# A nanobody against a putative DNA polymerase beta domain

The surface this nanobody covered ran from a helical face, across strands bearing acidic and hydrophobic side chains, to the neighbouring loops. It belonged to a putative DNA polymerase beta domain protein region from Alphaproteobacteria.

Target sequence: MTDKADIFKKLSTMQDELDEFGIARIGLFGSYARGTPRSDSDIDMLVEFYETPGLIQLAELHIRLEESFGRRVDIATTQMLSADLKDNVLSEVIFDDKTSQA

Starting nanobody: QVQLQESGGGLVQPGGSLRLSCAASGTTSRLRSMGWYRQAPGKERELVASINKFGGPMYAESVEGRFTISRDNVKNTLYLQMNSLKPEDTAMYYCRDLSSKSWGQGTQVTVSS

The two are predicted to dock like this:
Amino acid sequence: MTDKADIFKKLSTMQDELDEFGIARIGLFGSYARGTPRSDSDIDMLVEFYETPGLIQLAELHIRLEESFGRRVDIATTQMLSADLKDNVLSEVIFDDKTSQA
Amino acid sequence: QVQLQESGGGLVQPGGSLRLSCAASGTTSRLRSMGWYRQAPGKERELVASINKFGGPMYAESVEGRFTISRDNVKNTLYLQMNSLKPEDTAMYYCRDLSSKSWGQGTQVTVSS
């Protein structure tokens, strides 16, 4: 996994599992969305749930995504984002409509 | 090689408050996706609060409104402010990265009248 296209391709293969987590869509932000990831960069994901997630649900998703991608994944939701970060994240987040249509 | 040291536990009466600390040490330590867990005698460990680098703390229903997780990135320290403590909050409390497989020694919180 070295760029955003690879990440979205992997996410499309997990669609049934993401549906079981109650996820409406997943976007990327941070270095992968900007096209400047380093080899040790975390994957920053914005996850939109159909209903507000619980603590355990979010923790389980975090672990599952790290297992799938073999690297650190950081998850945000709109409700988790601090006011200081919200504008920046929302302005750079990328949702891959091609991947989400699969 | 991040080492986490929990502290701040103790004996407190119902309705009291405690603040737990989790100091990270090590040459490259960074607090990322962190959690506070607890384990009461005879029970499984449970996650009670989590926070990551984007803020946005989350809580178990049993502690929401009473516990506040926070972090100080300069001191590389995670905190759990526990207010309105109840006897059922009695447990050993642990901090760790959500993806970690290892546990520290924890800090004991005992709430009794």
């Amino acid at each position: 996994m070295t760029d955003k296209a690879d990440i979205f391709k992997k996410l499309s293969t997990m669609q049934d599992e993401l549906d079981e987590f109650g996820i409406a869509r997943i976007g990327l932000f941070g270095s992968y969305a900007r096209g400047t990831p380093r080899s040790d960069s975390d994957i920053d994901m914005l996850v939109e749930f159909y209903e507000t997630p619980g603590l355990i649900q979010l923790a389980e998703l975090h672990i599952r995504l790290e297992e799938s991608f073999g690297r650190r994944v950081d998850i945000a939701t709109t409700q988790m984002l601090s006011a200081d970060l919200k504008d920046n994240v929302l302005s750079e987040v990328i949702f891959d409509d091609k991947t989400s249509q699969a | 090689q991040v080492q986490l040291q929990e502290s701040g536990g103790g004996l407190v009466q119902p309705g009291g408050s405690l603040r737990l600390s989790c100091a990270a040490s090590g040459t490259t330590s960074r607090l990322r996706s962190m959690g506070w867990y607890r384990q009461a005698p005879g029970k499984e460990r449970e996650l009670v609060a989590s926070i990551n680098k984007f803020g946005g703390p989350m809580y178990a229903e049993s502690v929401e409104g009473r516990f506040t997780i926070s972090r100080d990135n300069v001191k590389n320290t995670l905190y759990l402010q526990m207010n309105s403590l109840k006897p059922e909050d009695t447990a050993m409390y642990y901090c760790r990265d959500l993806s970690s497989k290892s546990w520290g020694q924890g800090t004991q919180v005992t709430v009794s009248s």

Nothing was measured in the lab: every structure and outcome came from computation. Each round edited the incumbent, the best design so far. Numbering is sequential along each chain, not by an antibody convention, and residues are the nanobody's unless marked as the target's.

## Round 1: G to Q at position 55, Y to F at 59, S to Y at 99

In CDR2, G55 grazed target M80 and Y59 grazed target L55, while S99 in CDR3 hydrogen-bonded to target H62 and E66. The change seemed to hurt predicted binding badly. No reliable pose emerged. Tyrosine may have been too long to replace serine's bonds, though any of the edits could have been responsible.

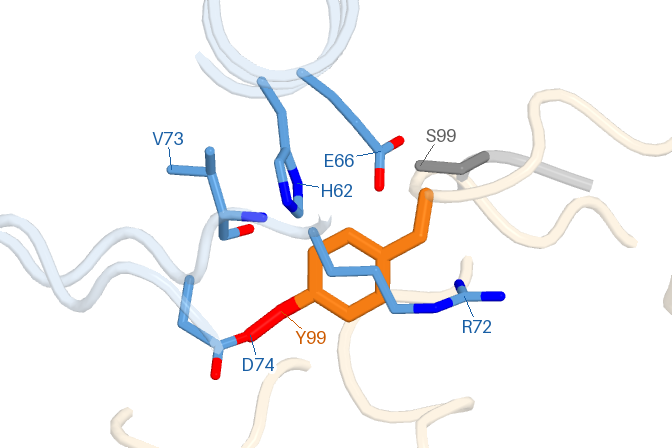
S to Y at position 99 near target H62 and E66, with the old side chain gray, the new one orange and target residues blue. These views use one predicted model apiece and draw its polar contacts as dashes; the text goes by what most predictions agree on, which may be fewer bonds.

## Round 2: G to D at position 56, S to R at 99

G56 made a backbone hydrogen bond with target M80, and S99 bonded to the target helix. The variant behaved as a severely compromised binder in the prediction. Its placement was uncertain. Glycine allows backbone angles that other residues resist, so losing it may have strained CDR2, or arginine may have crowded the helix.

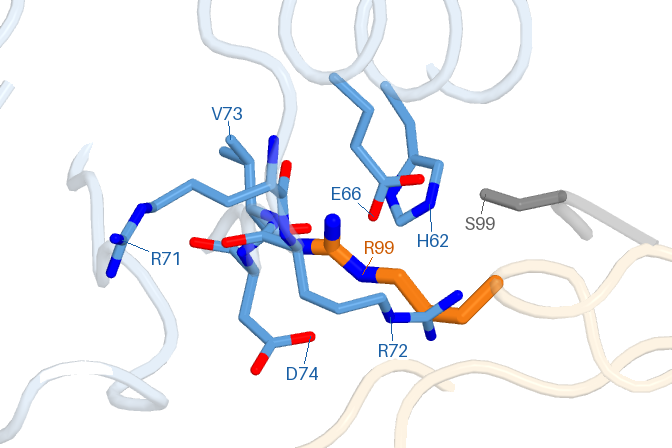
S to R at position 99, overlaid on the earlier pose near target H62, E66 and R72.

## Round 3: F to L at position 54, Y to N at 59, D to E at 97

F54 lay against target F29, D44, D74, I75, A76, L81 and L85. Y59 brushed target L55, and D97 formed a salt bridge with target R72. With these edits, the predicted association deteriorated. The pose was unresolved, but leaving the ring's largely hydrophobic pocket underfilled was one plausible cost.

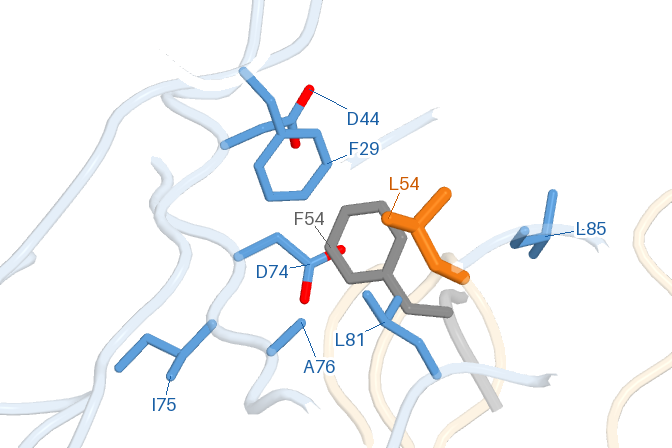
F to L at position 54 among target F29, A76, L81 and L85.

## Round 4: M to L at position 58

M58 in CDR2 rested on target G54, L55, L58 and M80. The model suggested that leucine left affinity far lower than before. No dependable complex formed. With these neighbours, branched leucine perhaps could not cover what flexible methionine had.

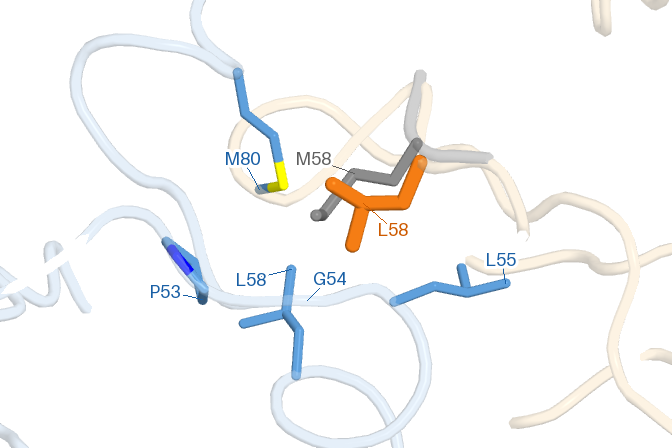
M to L at position 58, overlaid on the earlier pose beside target L55, L58 and M80.

## Round 5: R to K at position 32, F to I at 54

R32 in CDR1 paired with target D42 and leaned on target R72 despite their like charges, while F54 filled its pocket. The change seemed very damaging to predicted binding. The pose was uncertain. Both edits removed a flat group, guanidinium or phenyl, which may have mattered more than conserving charge or hydrophobicity.

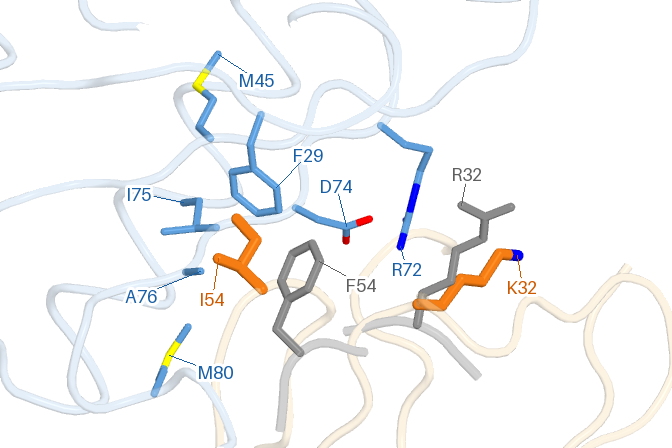
F to I at position 54 and R to K at 32, overlaid on the earlier pose near target F29, R72 and A76.

## Round 6: F to I at position 54, G to V at 56

F54 and G56 held CDR2 to the target through backbone bonds with target S82 and M80, respectively. The variant was modelled as a much poorer binder. It found no settled position. Two β-branched residues so close together may have distorted the loop.

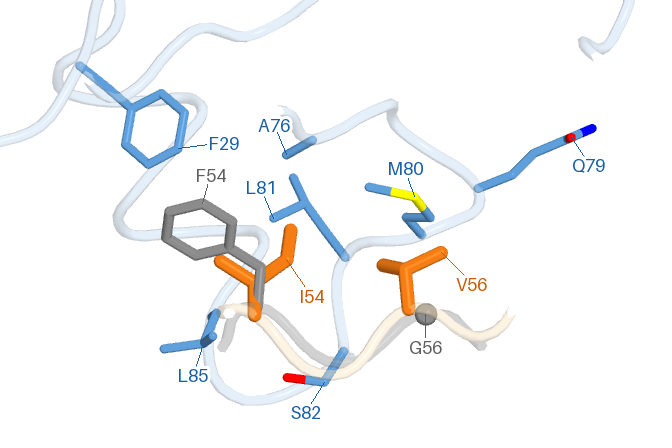
F to I at position 54 and G to V at 56, overlaid on the earlier pose beside target M80, L81 and S82.

## Round 7: S to K at position 33, Y to H at 59

S33 in CDR1 only skimmed target H62 and D74, as Y59 did target L55. With this pair, the computed association deteriorated sharply. No trustworthy pose remained, and such faint original contacts did not explain the loss.

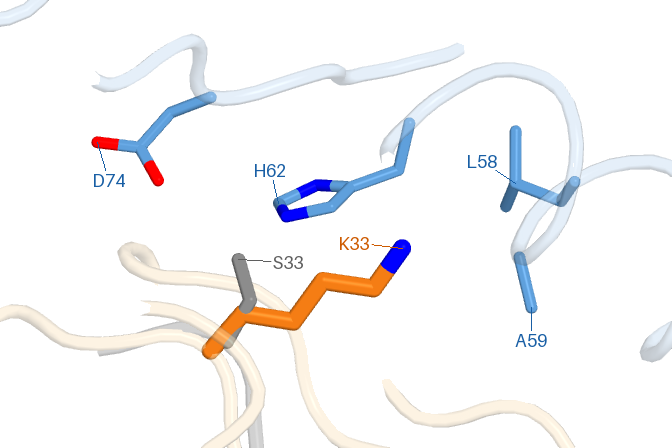
S to K at position 33, overlaid on the earlier pose near target A59, H62 and D74.

## Round 8: R to K at position 32, S to F at 99

R32 met target D42 and R72, and S99 bonded to target H62 and E66. The model put affinity far below the incumbent's. It could not place the nanobody with confidence. Phenylalanine has no hydroxyl for those bonds, although the lysine could also have been at fault.

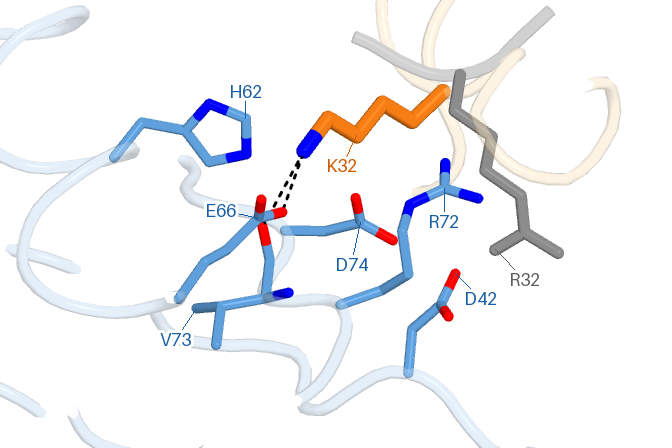
R to K at position 32 near target D42, E66 and R72.

## Round 9: S to Y at position 33, L to V at 98, S to G at 100

S33 lightly touched target H62 and D74, L98 grazed target H62 and I63, and S100 had no lasting contact. The change seemed to weaken predicted binding greatly. The pose was unreliable. A shorter side chain and an added glycine might have loosened CDR3, but the effects could not be separated.

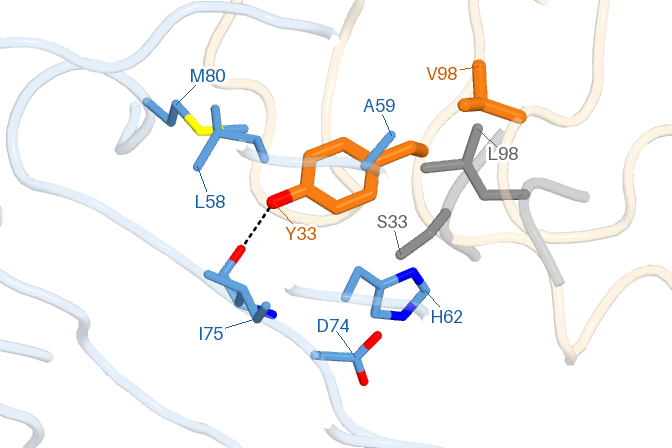
S to Y at position 33 and L to V at 98 near target L58, A59 and H62.

## Round 10: S to F at position 33

S33 sat just within reach of target H62 and D74. The variant behaved as a weaker binder in the prediction. No clear pose resulted, and perhaps the ring lacked room among the side chains then surrounding it.

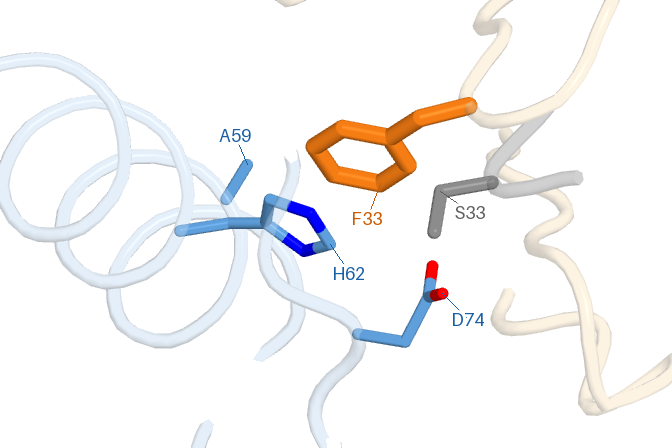
S to F at position 33 beside target A59, H62 and D74.

## Round 11: F to W at position 54

F54 was enclosed by the target's strands and its F29, L81 and L85. With tryptophan, the modelled association fell away steeply. There was no convincing pose. This lone edit suggested that the pocket could not accommodate a larger ring.

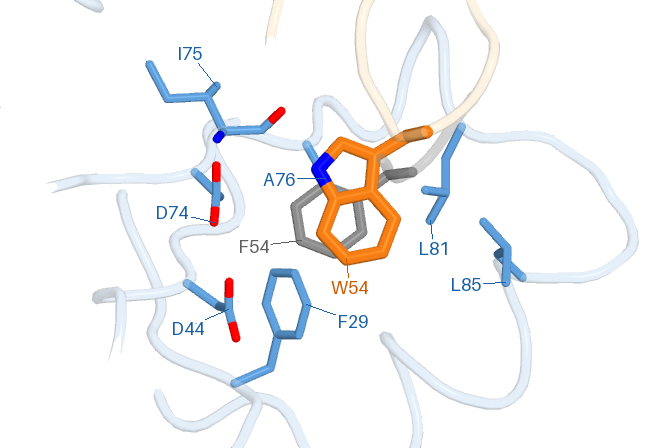
F to W at position 54 among target F29, I75, L81 and L85.

## Round 12: Y to E at position 59, L to I at 98

Y59 brushed target L55, and L98 made only glancing contact with target H62 and I63. The model suggested higher affinity than before, and this design became the incumbent.

I98 now packed against target A59, H62 and I63, while E59 remained peripheral. Isoleucine's shape probably suited the helix better, though neither edit was tested alone. The gain came even though K53 lost its salt bridges to target D42 and D44, and M58 lost contact with target L58.

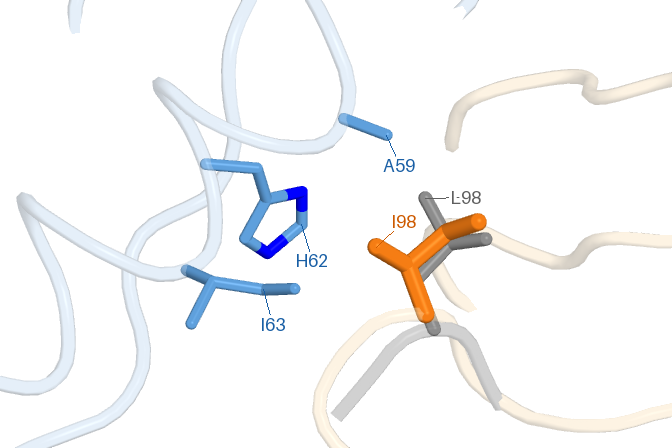
L to I at position 98 against target A59, H62 and I63.

## Round 13: K to R at position 53, S to D at 99

In the new incumbent, K53 lay against target D74 in a salt bridge, and S99 bonded to target E66. The change seemed to hurt predicted binding heavily. The pose was indeterminate. Aspartate would likely repel target E66, and arginine may not have fitted lysine's place.

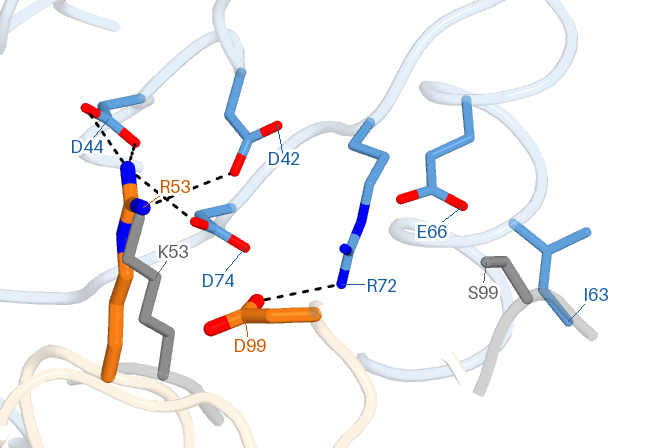
K to R at position 53 and S to D at 99 near target D44, E66 and D74.

## Round 14: M to L at position 58

M58 now touched target G54, L55 and M80. The variant was predicted to be a badly compromised binder. Again no firm pose appeared, suggesting that leucine alone still could not replace methionine's reach.

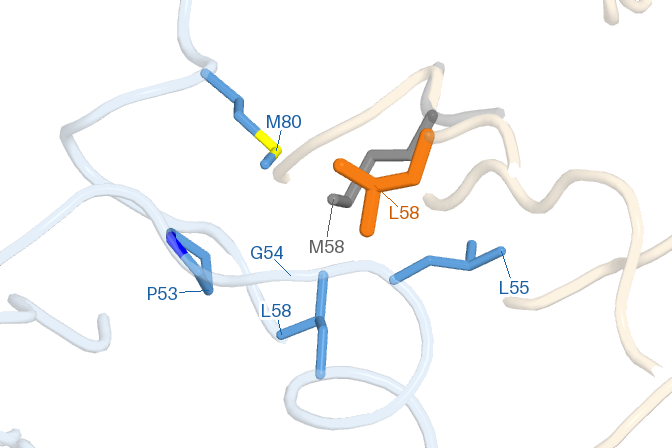
M to L at position 58, overlaid on the earlier pose near target G54, L55 and M80.

## Round 15: S to Q at position 50, K to S at 53, I to V at 98

S50 grazed target L55, K53 paired with target D74, and I98 rested on target A59, H62 and I63. With these edits, the expected association worsened greatly. No pose could be trusted. Removing a positive charge and trimming the helix contact were both plausible causes.

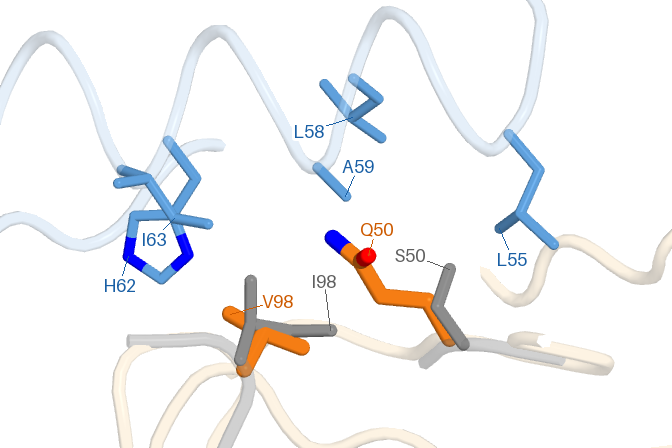
I to V at position 98 and S to Q at 50 near target L55, A59 and I63.

## Round 16: S to V at position 29, S to F at 33, M to L at 58

S29 in CDR1 had no persistent contact, S33 now hydrogen-bonded to target H62, and M58 lay on target G54, L55 and M80. The model suggested that affinity rose, and all three edits passed into the incumbent.

F33 packed on target L58, A59 and H62, the nanobody's L58 touched target L55, and V29 stayed clear. K53 regained target D44, F54 gained target L81 and S99 regained target H62, while R32 lost the salt bridges it had acquired to target E66 and D74.

The edits at 33 and 58 had each lowered predicted binding alone. Perhaps leucine made room for the ring, which in turn covered surface that leucine could not. V29 or the round 12 edits may also have contributed.

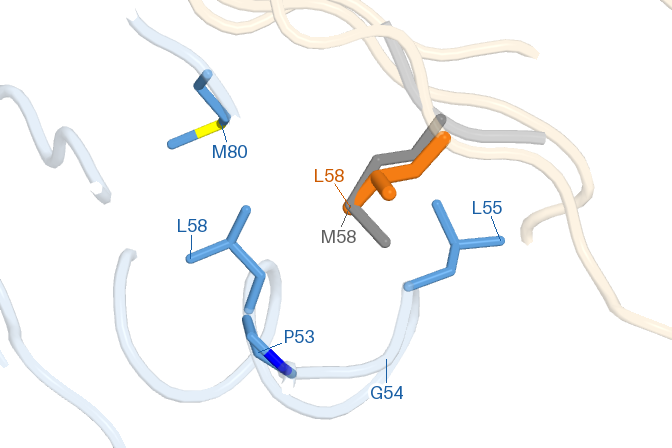
M to L at position 58 beside target G54, L55, L58 and M80.

## Round 17: K to T at position 101

K101 in CDR3 made no steady contact with the target. The change seemed to help predicted binding and was kept. T101 made none either, but F54 gained contact with target M80 and the nanobody's L58 with target L58. The effect was presumably indirect, and the contacts did not reveal its mechanism.

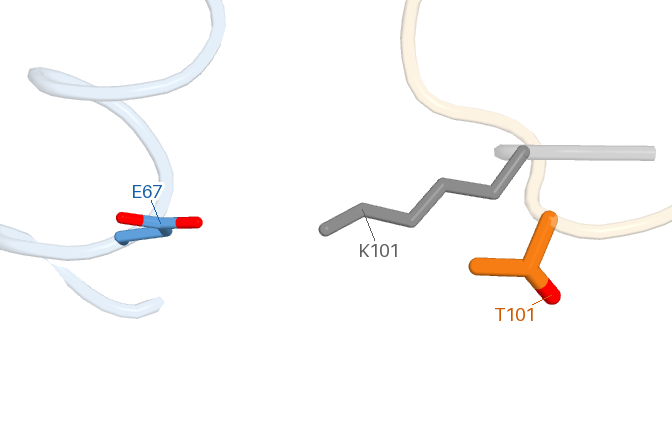
K to T at position 101, shown with target E67.

## The final design

The round 17 design was the best overall, with a confidently modelled interface and far better predicted binding than the start. It carried V29, F33, L58, E59, I98 and T101.

Final nanobody: QVQLQESGGGLVQPGGSLRLSCAASGTTVRLRFMGWYRQAPGKERELVASINKFGGPLEAESVEGRFTISRDNVKNTLYLQMNSLKPEDTAMYYCRDISSTSWGQGTQVTVSS

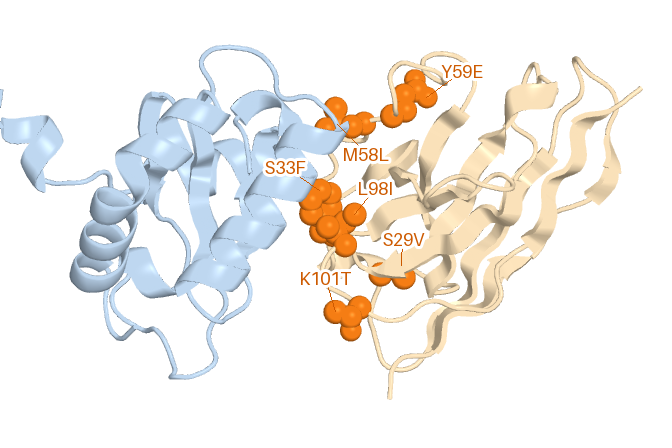
The final complex, with the target pale blue, the nanobody pale orange and side chains that differ from the start as orange spheres.

## What this target wants

The predictions favored phenylalanine at 54, in the pocket lined by target F29, I75, A76, M80, L81 and L85. Beside it, K53 paired with target D44 and D74, and N52 bonded to the backbone of target I75. Along the helix they favored hydrophobic cover from framework L47, F33, L58 and I98, with a small hydroxyl at 99 for target H62 and E66. R32 remained against target R72.

The clearest things to avoid were tryptophan at 54, and introducing F33 or L58 without the other. Designs with aliphatic residues at 54, bulk or charge at 99, valine at 98, or replacements for R32, K53 or G56 also fared worse in the predictions, but always alongside other edits, so those warnings are less certain.